Mutating a minibinder against a DUF3800 domain-containing protein

The target was a DUF3800 domain-containing protein from Kutzneria.

Target sequence: MIGPVSVHVFVDESRRGATYFLAASHMQPDKLGRTRTALRSLCLGGQRRIHFKDEGCARRREIIARLECLGLRVAMYTSQEPGELARENCLRGLVADLVEANARRLVLESRASGDRLDLRVLRTAMGHHARRTGLVYEHLRPHEEPLLWVPDAVAWCFGGGGDWRRRVAKLVVRCVDTDLL

Starting minibinder sequence: VKISEEEKRRLRRVYRRVMRLFFAAQGLTFTPEEEDEGIDFQIEYYEKNGIYSYRALREFLLERR

Structure prediction before any mutation:
């Protein structure tokens, strides 16, 4: 469970084999600007965003080390279900955590037509608790919001297992299997 | 995995509501006693397995009925 302060949450996913991983990075509002600046400073000349899986191994290690220095906290949600059901399970688990944490803002990476599916799940999961939270959610593209690069990197590493998972272990403060059956 | 005593105290304060939120969306409700048992189960489960599991929690709670 992430702290009691009003937080902003940034989400991305990775599917590795049969397992779907949804990473949710939590950030206190007073650290957003500094963190964005730090993330943008990681871009090579001409890059407008970092796409972690496209980076070389030395760059990946450097990026992870820099994320650890920023004090980032990530929650992971997993599912073994096929297709969109896995994402739905993970979003339901995430929403329960966000409502308890009284989160203020949830940002997901835009996936075009899939955005409508996300909104349907989020609205349903918020259902009888929506009036209590004031949570605002939106879809943004990675070049619009550097904080989306964080869950991208962590989901890739965690989903990859082995050494990559060990490298992000300090960042991952919560891991939840969201399947019921 | 080892959960610090500070984190355990925090979990016991707040996880009841997280359980209620998650299970209510699934049409399930539990008594306060069941919730207390469920929280203790999840802490132990996480320390043993490194992951929280709603499937395991659901099975635990329903079997005790």
């Amino acid at each position: 469970m992430i702290g009691p302060v009003s937080v902003h949450v940034f989400v991305d996913e990775s599917r590795r084999g049969a397992t779907y991983f949804l990473a949710a990075s939590h950030m206190q509002p007073d650290k957003l600007g500094r963190t964005r600046t730090a993330l943008r400073s990681l871009c090579l000349g001409g890059q407008r965003r970092i796409h972690f899986k496209d980076e070389g191994c030395a760059r990946r290690r450097e990026i992870i080390a820099r994320l650890e220095c920023l004090g980032l906290r990530v929650a992971m949600y997993t599912s073994q279900e096929p297709g969109e059901l896995a994402r739905e399970n993970c979003l339901r688990g995430l929403v329960a955590d966000l409502v308890e944490a009284n989160a203020r803002r949830l940002v997901l990476e835009s996936r075009a037509s899939g955005d409508r599916l996300d909104l349907r799940v989020l609205r349903t999961a918020m259902g009888h608790h929506a009036r209590r939270t004031g949570l605002v959610y939106e879809h943004l593209r990675p070049h619009e919001e550097p904080l989306l690069w964080v869950p991208d990197a962590v989901a890739w590493c965690f989903g990859g297992g082995g050494d990559w998972r060990r490298r992000v272990a300090k960042l991952v403060v919560r891991c939840v299997d969201t399947d019921l059956l | 995995v080892k959960i610090s005593e500070e984190e355990k105290r925090r979990l016991r304060r707040v996880y009841r509501r997280v359980m209620r939120l998650f299970f209510a969306a699934q049409g399930l409700t539990f008594t306060p006693e069941e919730e207390d048992e469920g929280i203790d189960f999840q802490i132990e489960y996480y320390e043993k397995n490194g992951i929280y599991s709603y499937r395991a929690l659901r099975e635990f709670l329903l079997e005790r009925r």

All structures and binding changes described here were predicted by a computational model, and none was measured.

The first mutant, R55E, had far weaker predicted binding than the starting design, which served as the initial reference. Arg55, in the binder's third helix, had formed a salt bridge with target Asp179, packed against Leu180 and Leu181, and hydrogen-bonded to the backbone of this target loop. The mutant could not be placed on the target with confidence. Glutamate puts a negative charge beside Asp179, so repulsion was a likely cause.

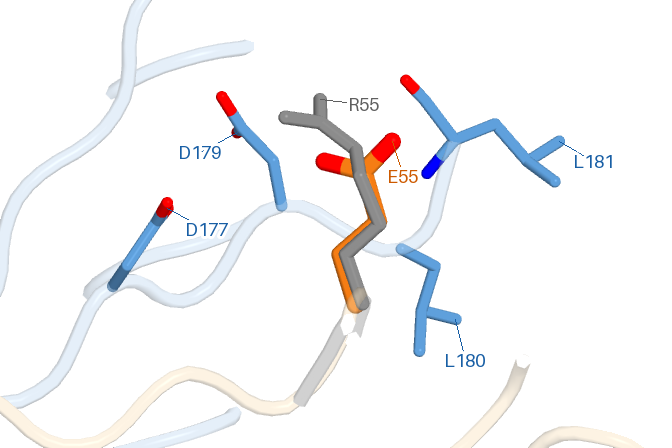
R55E overlaid on the reference pose near target Asp179, Leu180 and Leu181, with the old side chain gray, the new one orange and target residues blue. These views use one predicted model apiece and draw its polar contacts as dashes; the text follows the consensus of the predictions, so the two can differ.

Combining V18D and I51W also made predicted binding much weaker, with no reliable pose. Val18, in the binder's first helix, had rested against target Glu100, and Ile51, in a binder loop, against the target strand from Cys175 to Asp177. Aspartate may have been repelled by Glu100, or tryptophan may have been too bulky for the strand.

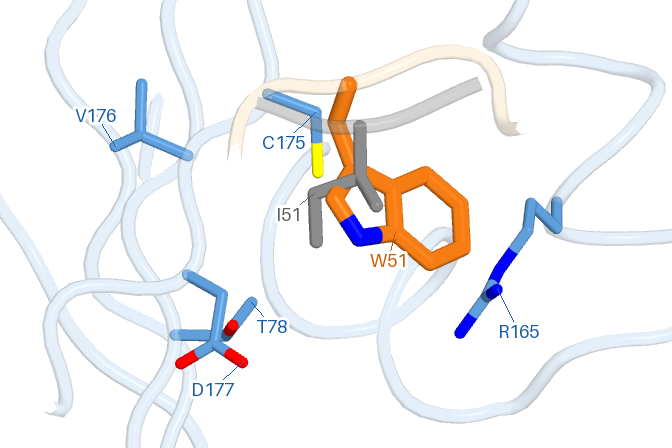
I51W overlaid on the reference pose beside target Cys175, Val176 and Asp177.

With R17Y and R55K, predicted binding became far stronger. In the first helix, Arg17 had paired with target Glu100. Tyr17 instead packed against Ala96 and Val99 and hydrogen-bonded to the backbone of Ala125, a plausible fit for a ring that covers nonpolar surface and carries a polar tip. Lys55 lost the salt bridge to Asp179 and the hydrogen bond to Leu181, but kept its backbone bond to Asp179 and its packing on both leucines.

Elsewhere, binder Arg10 gained a salt bridge with target Asp97, while binder Val18 lost contact with Glu100, and binder Leu21 with Ala96 and Val99. Neither mutation was tested alone, so the credit could not be divided. Both entered the new reference.

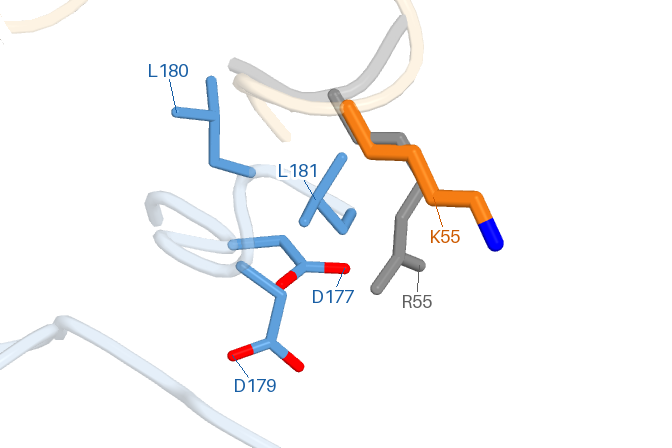
R55K beside target Asp177, Asp179, Leu180 and Leu181.

Predicted binding was much weaker for the mutant carrying R10Y, Y17A, Y52M and R58M. Tyr10 gave up the salt bridge and only grazed target Asp97. Ala17 still touched Ala96 but reached neither Val99 nor Ala125. In the binder loop, Met52 kept the backbone hydrogen bonds to target Cys175 and Asp177 but lost the tyrosine's packing on Arg174. In the third helix, Met58 retained Leu180 and lost Leu181. The interface had thinned at several points, and no single loss could be blamed.

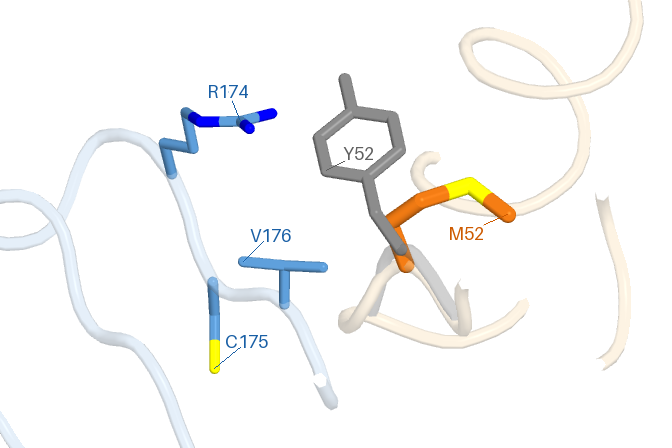
Y52M beside target Arg174, Cys175 and Val176.

F22M with R58H gave far weaker predicted binding and an uncertain pose. Phe22, in the binder's first helix, had packed against target Arg92, and binder Arg58 against Leu180 and Leu181. Methionine lacks a flat ring and histidine lacks arginine's reach, so either could have loosened the packing.

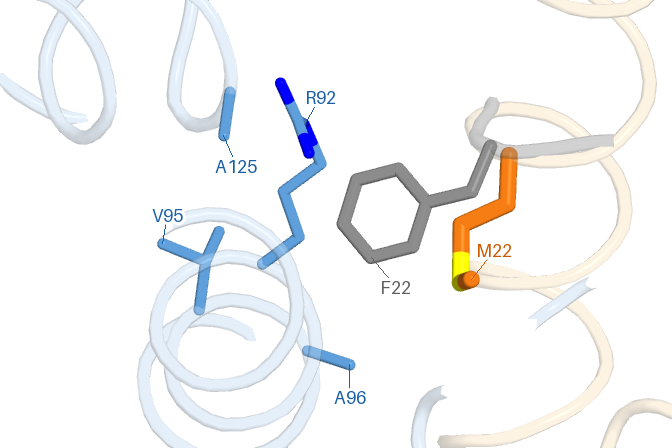
F22M overlaid on the reference pose near target Arg92, Val95, Ala96 and Ala125.

I51V alone weakened predicted binding sharply, leaving no dependable model of the complex. Binder Ile51 had lain along target Cys175, Val176 and Asp177. Valine is shorter by just one carbon, and the contacts did not explain so large an effect in this reference.

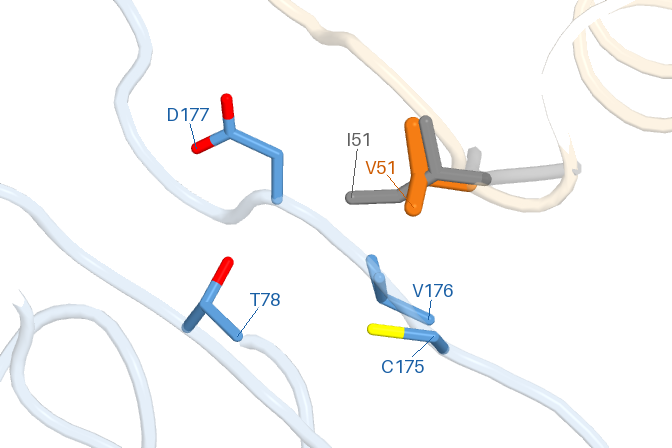
I51V overlaid on the reference pose beside target Cys175, Val176 and Asp177.

The S53K mutant was likewise predicted to bind far more weakly, and its position on the target was unresolved. Ser53, in the same binder loop, had only brushed target Asp177. A lysine near an aspartate looks favorable by charge, so the cause was unclear.

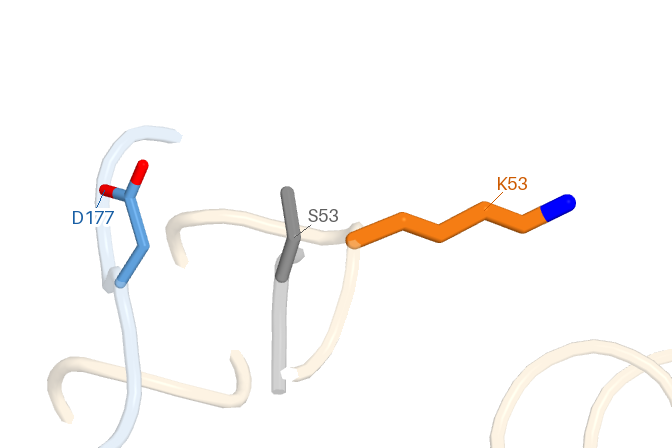
S53K overlaid on the reference pose beside target Asp177.

Together, R10F, L11V, Y52I and K55R produced much weaker predicted binding and no trustworthy pose. Phenylalanine could not replace the salt bridge from binder Arg10 to target Asp97, which was one possible reason. Binder Leu11 had made no lasting target contact, Tyr52 had lain along the target strand, and K55R restored the starting residue beside Asp179. Their separate effects were hidden in the combination.

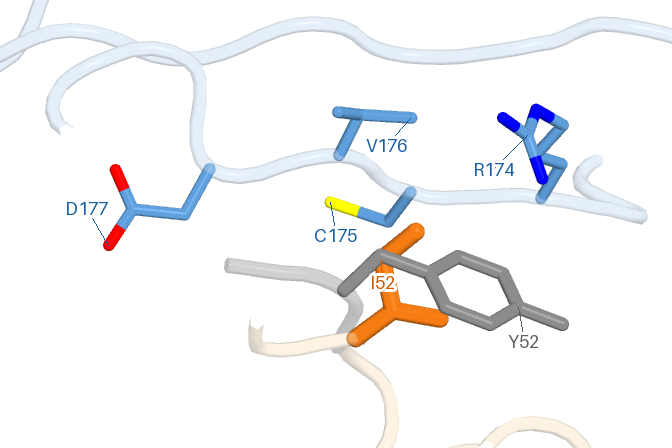
Y52I beside target Arg174, Cys175, Val176 and Asp177.

Predicted binding fell far below the reference with Y17Q and F22M, and no convincing pose emerged. These mutations removed two rings from the binder's first helix, one lying on target Ala96 and Val99 and the other on Arg92. Glutamine can form hydrogen bonds, but it was probably a poor substitute for tyrosine on a nonpolar patch.

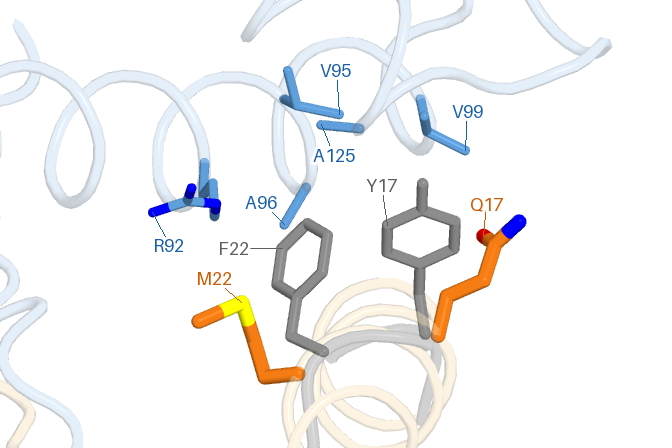
F22M and Y17Q overlaid on the reference pose near target Arg92, Ala96, Val99 and Ala125.

Y52I on its own made predicted binding stronger. Ile52 kept the backbone hydrogen bonds to target Cys175 and Asp177 and the packing on Val176, while giving up contact with Arg174. Isoleucine branches close to the backbone and favors an extended conformation, which may have suited pairing with the target strand.

Contacts also shifted along the binder's first helix. Phe22 gained target Ala125 and Leu181, and Gln26 exchanged packing on Leu180 for a hydrogen bond to its backbone, while Phe23 eased away from Leu180. This mutant became the reference, showing that a mutation from a poorly performing combination can still be useful alone.

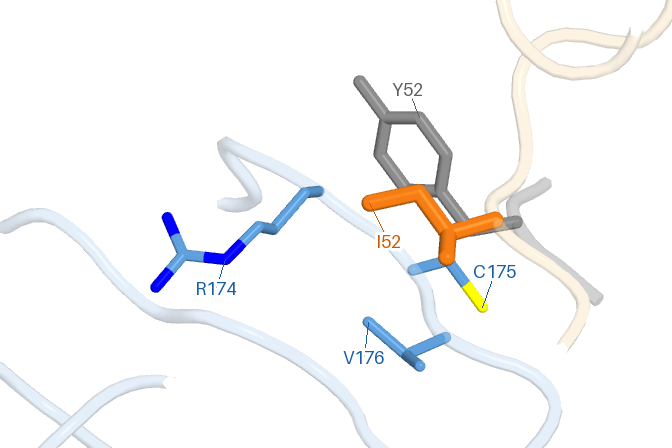
Y52I beside target Arg174, Cys175 and Val176.

F22R led to far weaker predicted binding, without a credible pose. Binder Phe22 had been sitting among target Arg92, Ala125 and Leu181. Arginine would bring a charge into this largely nonpolar site, next to another positive residue, and would probably fill it less well than the ring.

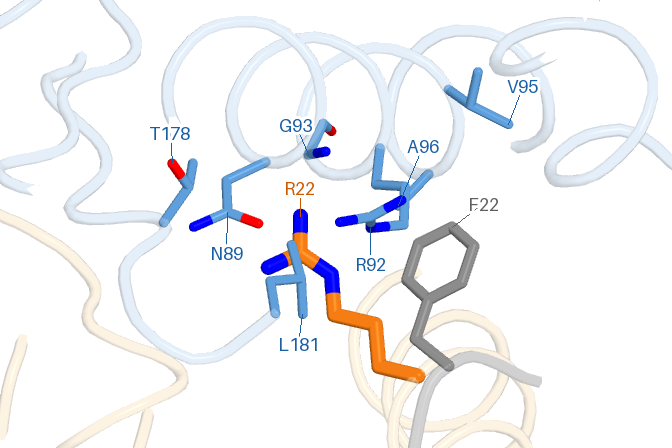
F22R overlaid on the reference pose near target Arg92, Val95, Ala96 and Leu181.

The combination of Y17R, F22H, E34Q and I52Y had much weaker predicted binding and could not be positioned reliably. It removed the tyrosine that packed on target Ala96, Val99 and His129, put a more polar ring at binder position 22, and undid the favorable mutation at position 52. Any of these could have contributed. Glu34, in the binder's second helix, had no persistent contact to lose.

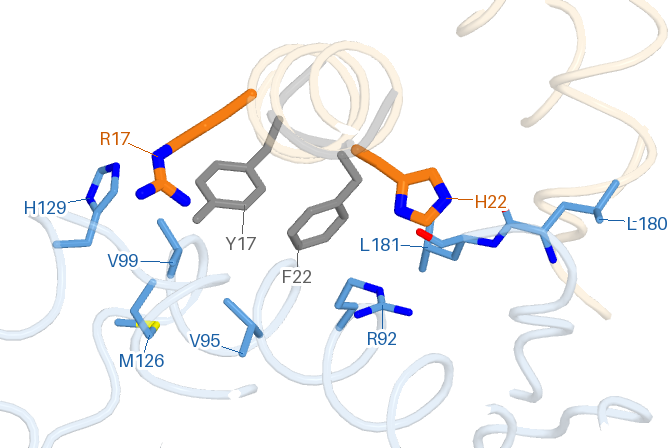
Y17R and F22H overlaid on the reference pose near target Arg92, Val99, His129 and Leu181.

Introducing I52F and K55Y weakened predicted binding greatly and left the pose in doubt. Binder Ile52 had packed on target Val176, and Lys55 on Asp179 and Leu180, with both residues also making backbone hydrogen bonds. Rings might have fitted this close pairing less well, and tyrosine removed a positive charge near the aspartate.

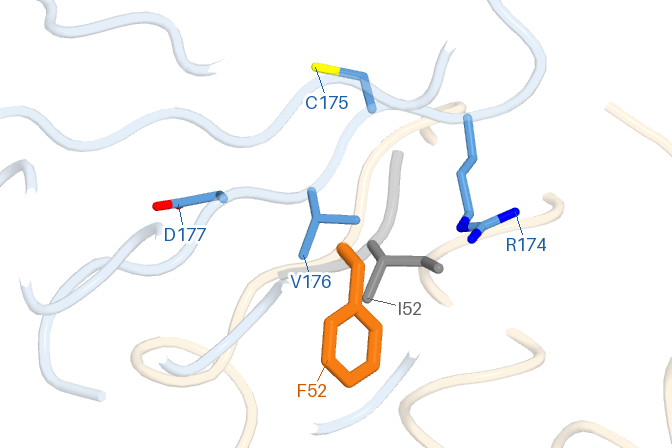
I52F overlaid on the reference pose along the target strand from Arg174 to Asp177.

For R10L, F23L, Q26N and R58V, predicted binding was far weaker, again with no settled pose. Leucine at binder position 10 could not pair with target Asp97. The other mutations shrank side chains facing the target's terminal leucines: Phe23 had touched them lightly, Gln26 had hydrogen-bonded to their backbone, and Arg58 had packed on Leu180. Lost charge and lost reach were both plausible causes.

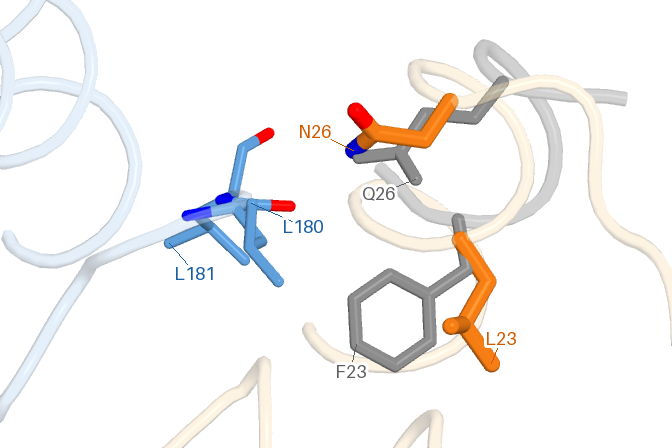
Q26N and F23L overlaid on the reference pose beside target Leu180 and Leu181.

The mutant with L21V, A24G, I51V and S53K showed stronger predicted binding. In the binder's first helix, Val21 just reached target Ala125 where Leu21 had made no regular contact, and position 24 stayed clear of the target. Val51 packed on Cys175, as Ile51 had in this reference. Lys53 still packed on Asp177 but lost the serine's hydrogen bond. Binder Arg10 gained a salt bridge to target Glu100, while binder Lys55 lost its contacts with Asp179.

These changes did not clearly explain the gain. I51V and S53K had each been very unfavorable alone, before Ile52 was in place, so their effects apparently depended on the surrounding sequence. All four mutations were carried into the reference.

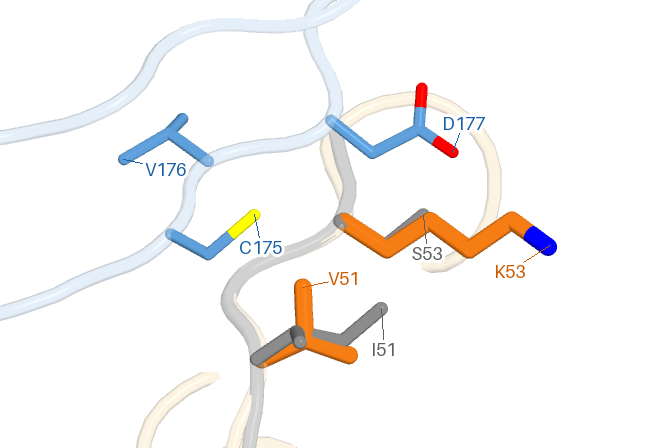
S53K and I51V beside target Cys175, Val176 and Asp177.

After K53H, predicted binding was much weaker and the pose uncertain. Binder Lys53 had packed against target Asp177. Histidine is stiffer and mostly uncharged, and may have fitted poorly there, although the earlier results with serine and lysine ruled out a simple preference for positive charge.

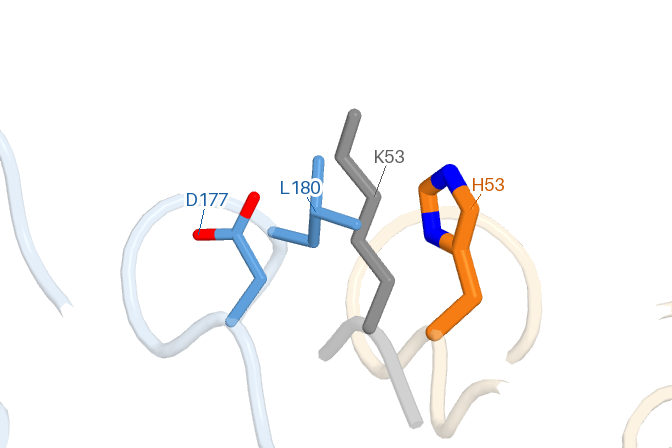
K53H beside target Asp177 and Leu180.

F22Y made predicted binding far weaker, with no well-supported pose. It added only a hydroxyl to the binder ring that packed against target Arg92, Ala125 and Leu181. The site may have lacked room or a hydrogen-bond partner for that group, so being aromatic was not enough.

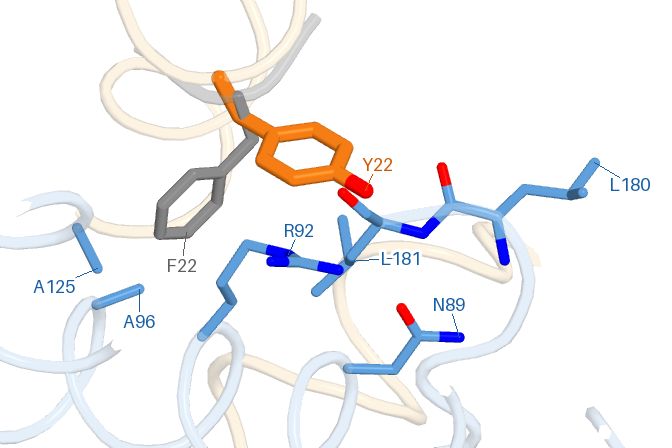
F22Y overlaid on the reference pose near target Arg92, Ala96, Ala125 and Leu181.

The best design carried R17Y, L21V, A24G, I51V, Y52I, S53K and R55K. Its predicted binding was far stronger than that of the starting design, and its interface was modelled with confidence.

Final minibinder sequence: VKISEEEKRRLRRVYRYVMRVFFGAQGLTFTPEEEDEGIDFQIEYYEKNGVIKYKALREFLLERR

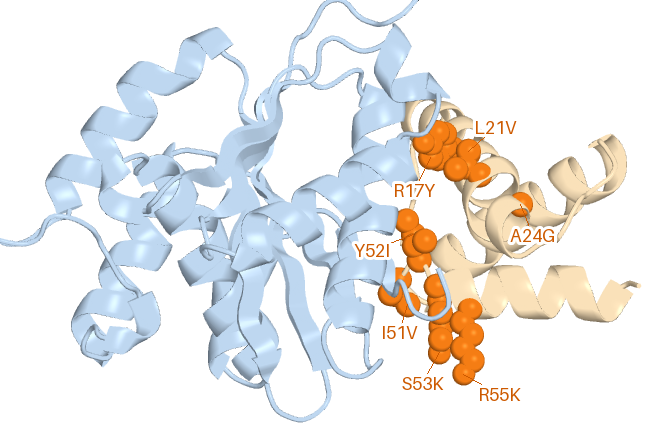
The final complex, with the target pale blue, the binder pale orange and side chains that differ from the start shown as orange spheres.

Against the target's helices, the predictions favored two rings on the binder's first helix. Tyr17 covered Val95, Ala96, Val99 and His129 and hydrogen-bonded to the Ala125 backbone, while Phe22 packed among Arg92, Ala125 and Leu181. Binder Arg10 and Arg13 supplied positive charge for target Asp97 and Glu100. Every mutant that replaced Arg10, Tyr17 or Phe22 had much weaker predicted binding, though only Phe22 was tested alone.

Along the target strand, the predictions favored backbone pairing from binder positions 52 and 54 to Cys175 and Asp177, with Ile52 and Tyr54 packing on Val176. At the target's tail, Gln26 hydrogen-bonded to the backbone of Leu180, and the long, positive side chains of Lys55 and Arg58 packed against that leucine. The predictions argued against polar or charged groups at binder position 22, a negative charge at 55 and histidine at 53, and they preferred isoleucine to tyrosine at 52. Val51 and Lys53 were favored only in combination with other mutations, so they should not be assumed to help another design.